# Side-chain changes in a minibinder against an actinomycete hydrolase domain

The binder covers a mixed surface on a dienelactone hydrolase domain-containing protein from Actinomycetes. Helices and loops of the target present aromatic side chains, interspersed with polar and acidic ones. Every structure here is computed, and every binding outcome is inferred from those structures without measurement.

Target sequence: MTEIVLFHSVLGVRAGVRDIAARLAASGHTVHVIDLFDGASFDGYEPAFAHVQSLGGDEALITKAAAAVADLPAEVVYAGLSMGAASAVHLAATRPGARGLIGLHGAVSPHWFGVSSWPDTVPVQVHEGEYDPFREPDEIAALGASVRAGGARFEHFVYPDVRGHLFSDASLPNEYDGDAAELMLSRLLEFVK

Starting binder sequence: MTEEDIEEVKRLIREALEADEDKVPDIMLKLLKLARKAPNEEAANALVQYLWRLDRYVRFARR

Predicted starting complex, target first:
């Protein structure tokens, strides 16, 4: 059993987020889905980004995420989808007791949070589609370099021929890839064993 | 997108780079409104992606 904190994408807590949480819970893990949007969700990135700005921008969500986990157990794996991966990186690098980091559909450099030394006790796994239009290769490279220099394990899975960003979310038919989603799930389950 | 729209995008980016943190969200919303004038969804998403990276830079790199 592993305690897992799961942050949603910029589109909110959609079915894809709930599906990941349910699959991890069915394997005997405790999953804390953190809803930074208080129930709001979106079908498109433009209105979702506008919503983020109405809440005070990405920094306000990073702050809200840290507050939301303050009373949770210390020894957790942080996972986040896209936008949510930023909060996951921040907490995995800075909250004592972190057991791992999972970046789903992206991640960011820990340097944005003033982190110069990645903890050697926090392994990292990042997943993204090969042709994901939101890819940030420079951010993933910087994360990987930091994790390896800190002495922790870093895995980066790129899913061939996947063109969608949130390819794990069946409620987004233009982005979803069922085979990639299942492979990603199997890798998540192995990582959190 | 017109030449006037492009110049307004440039002006708003410069404003965001200099603005106090509490003013940044309004500037981003103005930029996003101009992104709606993109010629297709691919271009619109590219602009949203750019705005996301700009927002991160403005809020974190200036600390």
């Amino acid at each position: 059993m592993t305690e897992i904190v799961l942050f949603h994408s910029v589109l909110g807590v959609r079915a894809g987020v709930r599906d990941i949480a349910a699959r991890l819970a069915a394997s005997g893990h405790t999953v804390h889905v953190i809803d930074l949007f208080d129930g709001a969700s979106f079908d498109g990135y433009e209105p979702a980004f506008a919503h983020v700005q109405s809440l005070g921008g990405d920094e306000a969500l990073i702050t809200k995420a840290a507050a939301a986990v303050a009373d949770l157990p210390a020894e957790v794996v942080y996972a986040g989808l896209s936008m949510g991966a930023a909060s996951a990186v921040h907490l995995a690098a800075t909250r004592p007791g972190a057991r791992g980091l999972i970046g789903l559909h992206g991640a960011v450099s820990p340097h944005w949070f003033g982190v110069s030394s990645w903890p050697d006790t926090v392994p990292v796994q990042v997943h993204e589609g090969e042709y994901d239009p939101f890819r940030e290769p420079d951010e993933i490279a910087a994360l990987g370099a930091s994790v390896r220099a800190g002495g922790a394990r870093f895995e980066h899975f790129v899913y061939p021929d996947v063109r969608g960003h949130l390819f794990s979310d069946a409620s987004l038919p233009n982005e979803y890839d069922g085979d990639a989603a299942e492979l990603m799930l199997s890798r998540l389950l192995e990582f959190v064993k | 997108m017109t030449e006037e729209d492009i110049e307004e995008v440039k002006r708003l980016i410069r404003e965001a780079l200099e603005a106090d943190e509490d003013k940044v969200p309004d500037i981003m919303l103005k930029l996003l409104k101009l992104a709606r004038k993109a010629p297709n969804e691919e271009a619109a998403n590219a602009l949203v992606q750019y705005l996301w990276r700009l927002d991160r830079y403005v809020r974190f790199a200036r600390r």

The 63-residue binder meets the target mainly through its second and third helices. Each design makes one change to the incumbent, the best binder so far, and is compared with it.

## The loop around target Phe134 and the binder's C-terminal end

Model output for Gln49Met shows essentially unaltered binding to the target. Gln49, in the binder's third helix, rests against target Phe134 and hydrogen-bonds to its backbone. Methionine gives up that bond but touches both Pro133 and Phe134 of the target, apparently an even trade. The starting binder remains the incumbent.

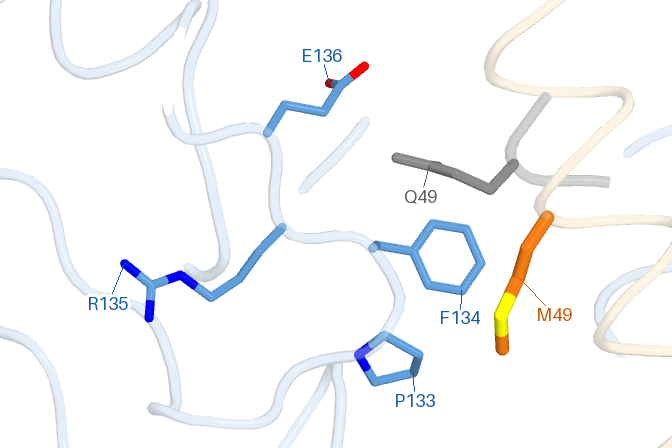
Gln49Met beside target Pro133, Phe134, Arg135 and Glu136, with the old side chain gray, the new one orange and target residues blue. Only one of the repeated predictions is pictured each time, with dashes for its possible hydrogen bonds; a bond that most other predictions lack is treated as absent in the text.

Following Gln49Ala, this binder is predicted to bind the target more strongly. Alanine also gives up the hydrogen bond while keeping contact with target Phe134. Elsewhere, binder Arg56 gains a salt bridge to target Asp58, and binder Glu41 a hydrogen bond to target Asn174. A small side chain may let the helix settle more favorably than glutamine or methionine does. This design becomes the incumbent.

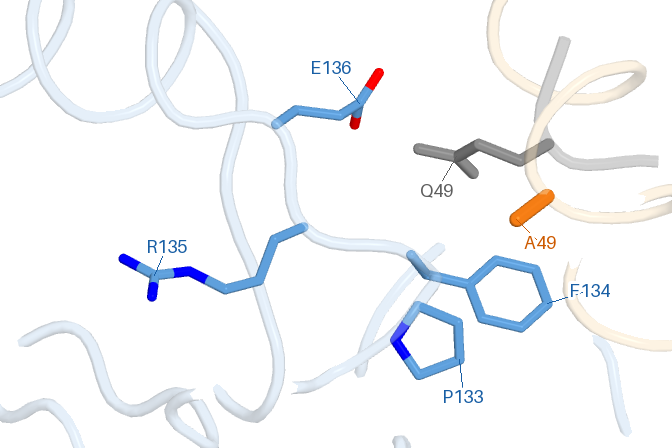
Gln49Ala beside target Pro133, Phe134, Arg135 and Glu136.

With Ala61Gly, computed binding comes out about equal to the incumbent. At this position near the binder's C terminus, neither residue makes a steady target contact, which plausibly explains the indifference. The change is not kept.

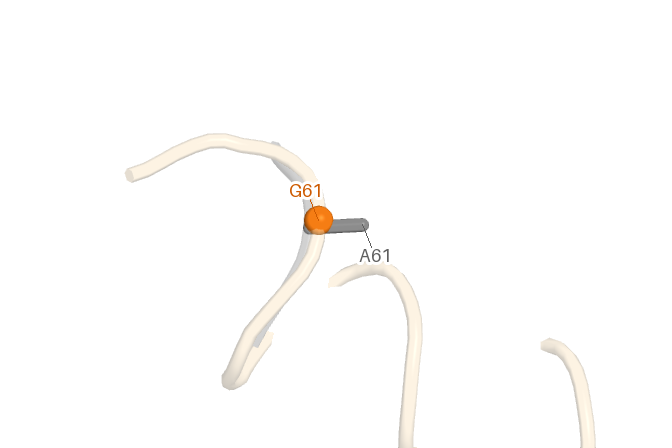
Ala61Gly, with no target residue close enough to be drawn.

Following Arg53Pro, the modelled complex shows greatly impaired binding. Arg53, in the binder's third helix, hydrogen-bonds to the backbone of target Pro133 and Arg135 and lies against Glu136. Proline retains only the Glu136 contact. It also lacks the backbone NH that a helix needs, so helix strain may compound the lost bonds. Arginine stays.

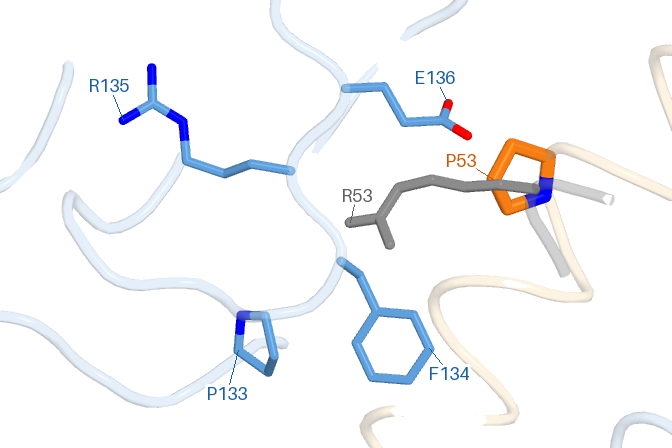
Arg53Pro beside target Pro133, Phe134, Arg135 and Glu136.

## The target helix bearing Tyr45 and Phe49

After Leu32Phe, the binder is expected to lose affinity relative to the incumbent. Leu32, in the binder's second helix, nestles against target Glu46, Phe49 and Ala50, whereas phenylalanine reaches only Phe49. The flat, rigid ring seems to fit this surface less well than branched leucine, which is retained.

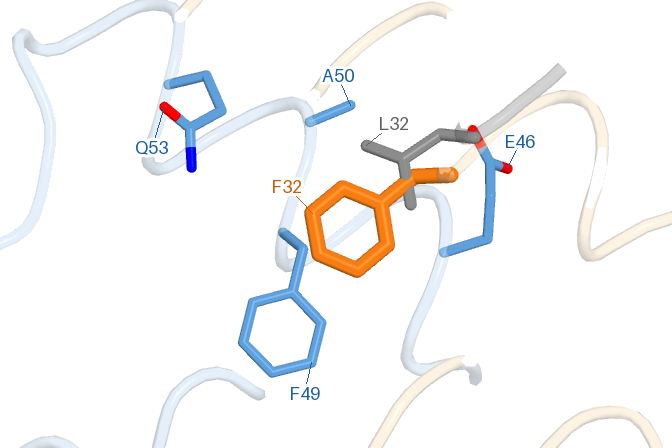
Leu32Phe beside target Glu46, Phe49, Ala50 and Gln53.

The predicted outcome of Asn45Gly for engagement of the target is a loss. Asn45, in the binder's third helix, leans on target Tyr45. Glycine makes no steady contact and generally destabilizes helices, and either effect could contribute. The bond between binder Glu41 and target Asn174 also disappears, and the change is dropped.

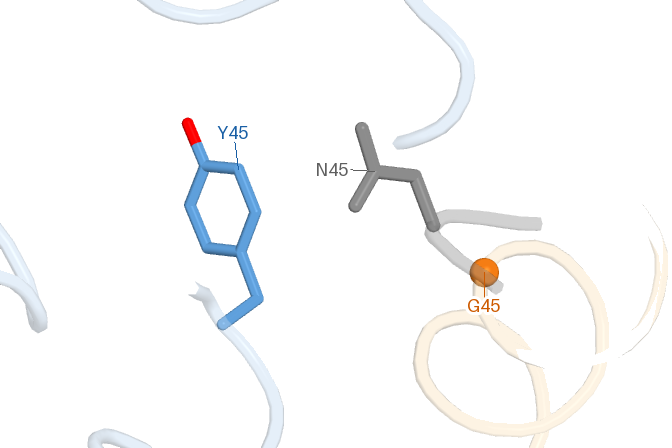
Asn45Gly beside target Tyr45.

Model output for Asn45Ser shows impaired binding to the target. Serine is polar like asparagine but shorter, and only grazes target Tyr45 and Phe134. Binder Glu41 again loses its bond to target Asn174. Insufficient reach is a possible cause, and the incumbent stands.

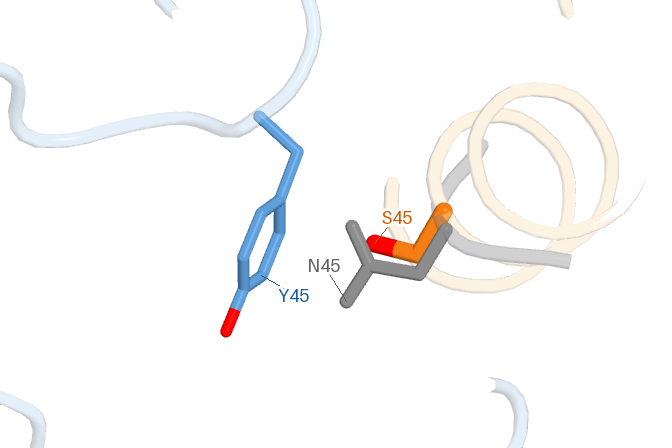
Asn45Ser beside target Tyr45.

Following Asn45His, this binder is predicted to bind more weakly. Histidine preserves the contact with target Tyr45, and the bond from binder Glu41 survives, so the contacts do not explain the loss. Since smaller and larger replacements both fall short, asparagine's particular shape and polarity may matter. It stays in place.

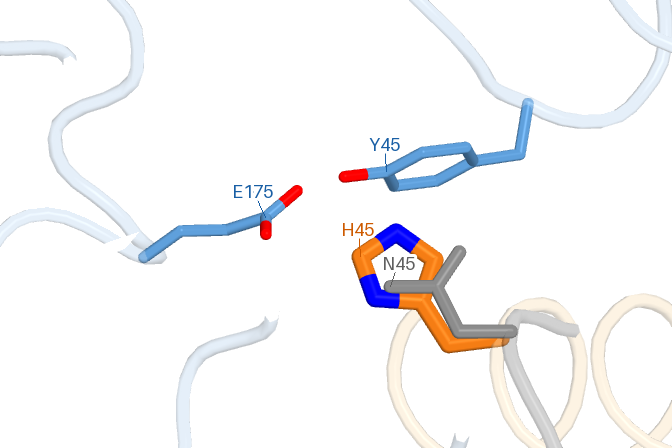
Asn45His beside target Tyr45 and Glu175.

With Asp55Asn, modelled binding comes out about equal to the incumbent. Asp55, in the binder's third helix, touches target Phe49 and hydrogen-bonds to Gln53, but sits near the like charge of Asp58. Asparagine keeps the Phe49 contact and removes the repulsion, while target Gln53 loses its bonds to this position and to binder Arg59. These effects may cancel, and the change is not kept.

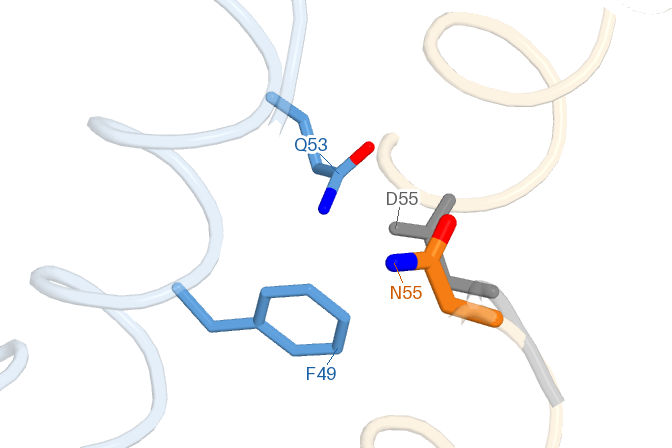
Asp55Asn beside target Phe49 and Gln53.

Following Trp52Met, the complex shows improved binding in the prediction. Trp52, midway along the binder's third helix, contacts target Val10, Met83 and Phe134. Methionine instead lies against target Phe49 and Phe134, and binder Leu29 and Ala61 pick up contacts with target Gln53 and Trp112, respectively. A flexible nonpolar chain may fit between the phenylalanines better than a bulky indole. This design becomes the incumbent, carrying Gln49Ala and Trp52Met.

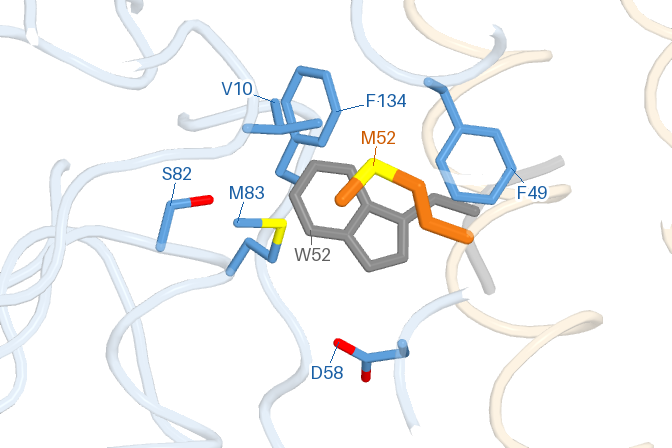
Trp52Met among target Val10, Phe49, Asp58, Ser82, Met83 and Phe134.

After Val48Gln, the binder is expected to show a large loss in affinity. Val48, in the binder's third helix, sits against target Tyr45 and Glu46. The variant cannot be placed confidently on the target, so its contacts are unknown. A longer, polar side chain is probably hard to accommodate where compact valine fits, and valine stays.

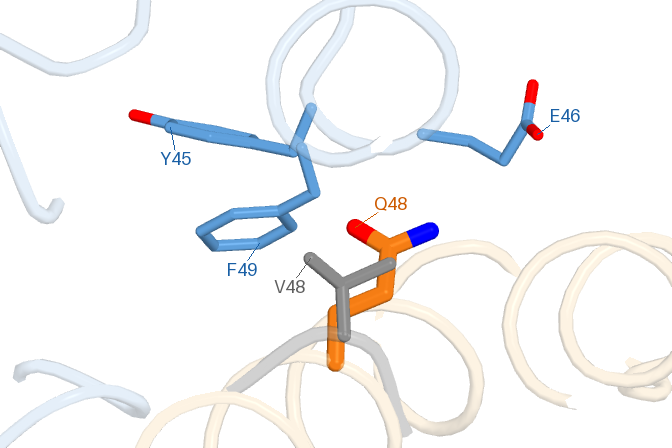
Val48Gln beside target Tyr45, Glu46 and Phe49.

The computed outcome of Leu32Tyr for engagement of the target is a large loss. Tyrosine keeps leucine's contacts with target Phe49 and Ala50 but exchanges Glu46 for Gln53, which binder Leu29 no longer touches. Both aromatic replacements at this position lose Glu46, suggesting that a ring cannot sit as leucine does. The hydroxyl may add further crowding. The change is discarded.

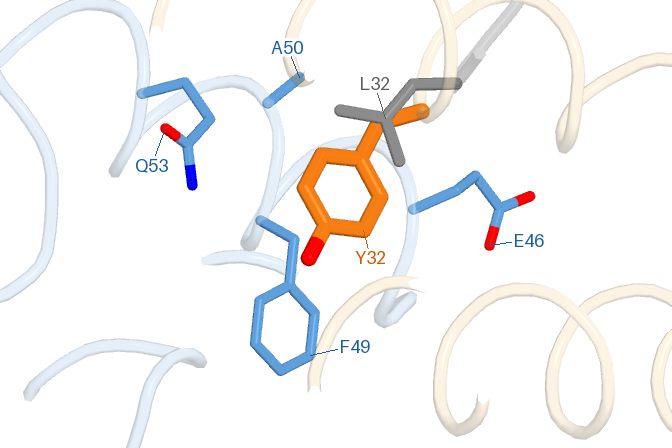
Leu32Tyr beside target Glu46, Phe49, Ala50 and Gln53.

## The surface from target Gln53 to Trp112

Model output for Phe60Arg shows severely impaired binding to the target. Phe60, late in the binder's third helix, lies against target Glu59, Ile62 and Trp112. With arginine, no reliable binding arrangement emerges. Despite the nearby acid, this site appears to favor a hydrophobic ring over a positive charge, and phenylalanine is retained.

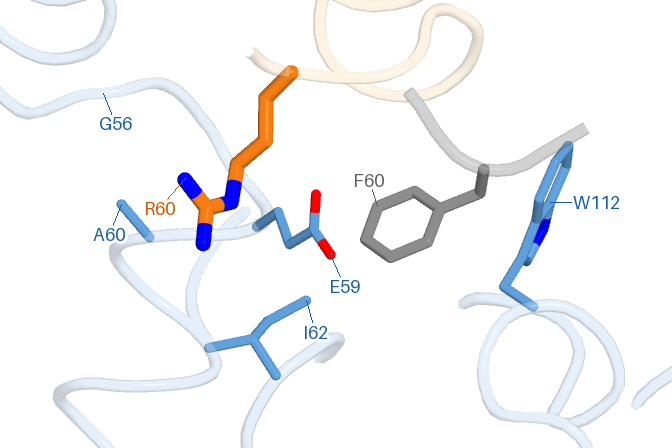
Phe60Arg, with the variant laid onto the earlier design's pose, beside target Gly56, Glu59, Ala60, Ile62 and Trp112.

Following Pro25Ser, this binder is predicted to bind more strongly. Pro25, in the binder's second helix, only brushes target Gln53. Serine sits against that residue and hydrogen-bonds to both its backbone and its side chain, which proline has no donor to do. These bonds are a likely source of the gain, although binder Tyr57 also picks up target Trp112. Pro25Ser joins the incumbent.

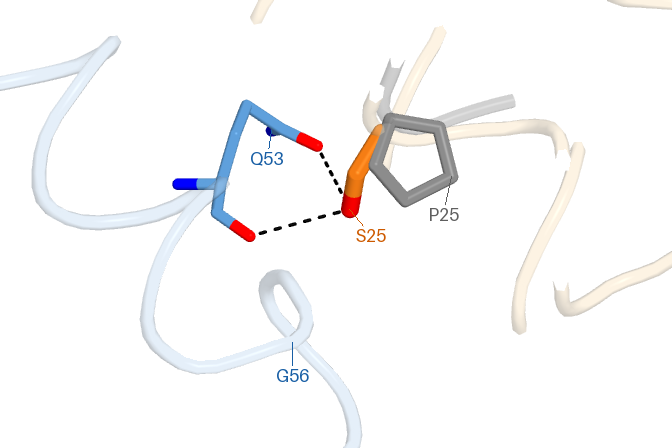
Pro25Ser beside target Gln53 and Gly56.

With Ala61Gly on this incumbent, predicted binding comes out stronger. Alanine and glycine both make only marginal contact with target Trp112, and binder Arg63 loses its contact with target Glu59, so the contacts do not account for the gain. The same change is neutral before Trp52Met and Pro25Ser are present, suggesting that its effect depends on the rest of the binder. It is carried forward.

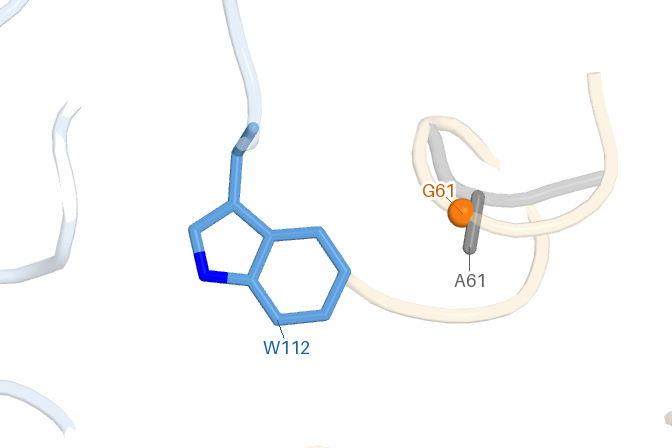
Ala61Gly beside target Trp112.

Following Arg56Phe, the modelled complex shows impaired binding. Arg56, in the binder's third helix, lies along target Trp112 and forms salt bridges with Glu136 and Glu139. Phenylalanine spreads across target Asp58, Ala86, Val108, Trp112 and Phe113 but cannot pair with the glutamates. The broader packing apparently fails to repay the lost charge pairing, and arginine stays.

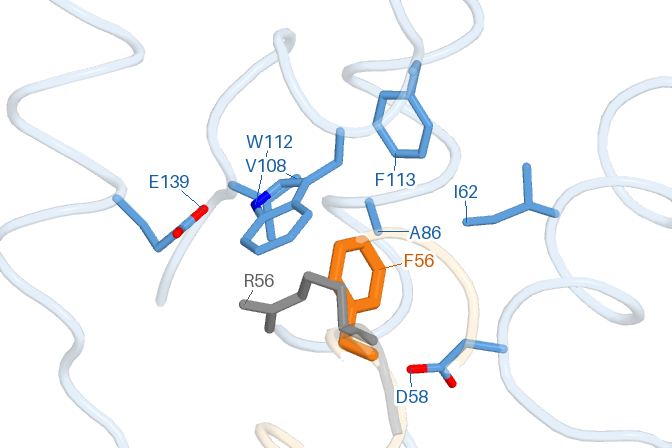
Arg56Phe among target Asp58, Ile62, Ala86, Val108, Trp112, Phe113 and Glu139.

## The interface as a whole

The best design carries Pro25Ser, Gln49Ala, Trp52Met and Ala61Gly. It is predicted to bind far better than the starting binder, with a confidently modelled interface.

Final binder sequence: MTEEDIEEVKRLIREALEADEDKVSDIMLKLLKLARKAPNEEAANALVAYLMRLDRYVRFGRR

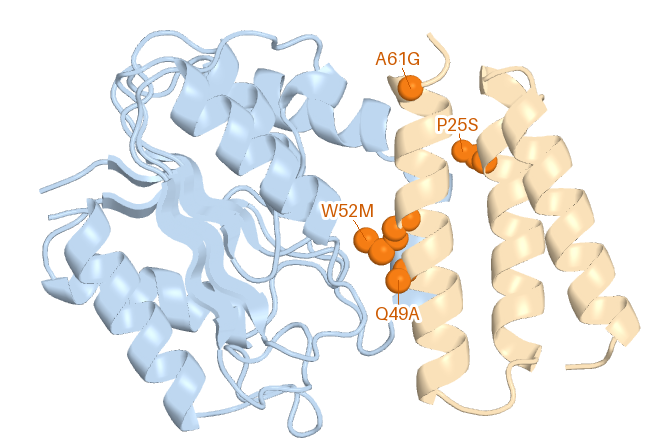
The final complex, with the target pale blue, the binder pale orange and side chains that differ from the start as orange spheres.

The predictions favor modestly sized nonpolar side chains against target Tyr45, Phe49 and Phe134: leucine at binder position 32, valine at 48, alanine at 49 and methionine at 52. Binder Phe60 supplies a hydrophobic ring against target Ile62 and Trp112.

Around this core, they favor polar groups with suitable partners. Binder Ser25 hydrogen-bonds to target Gln53, binder Arg56 pairs with target Glu136 and Glu139, and binder Arg53 lies against Glu136. Asparagine is the best residue tried at binder position 45, and glycine helps at 61 in one context, both for unclear reasons. Position 55 tolerates aspartate or asparagine.

The predictions disfavor aromatic rings at binder position 32, glutamine at 48, proline at 53, arginine at 60, and trading the salt bridges of Arg56 for wider nonpolar contact.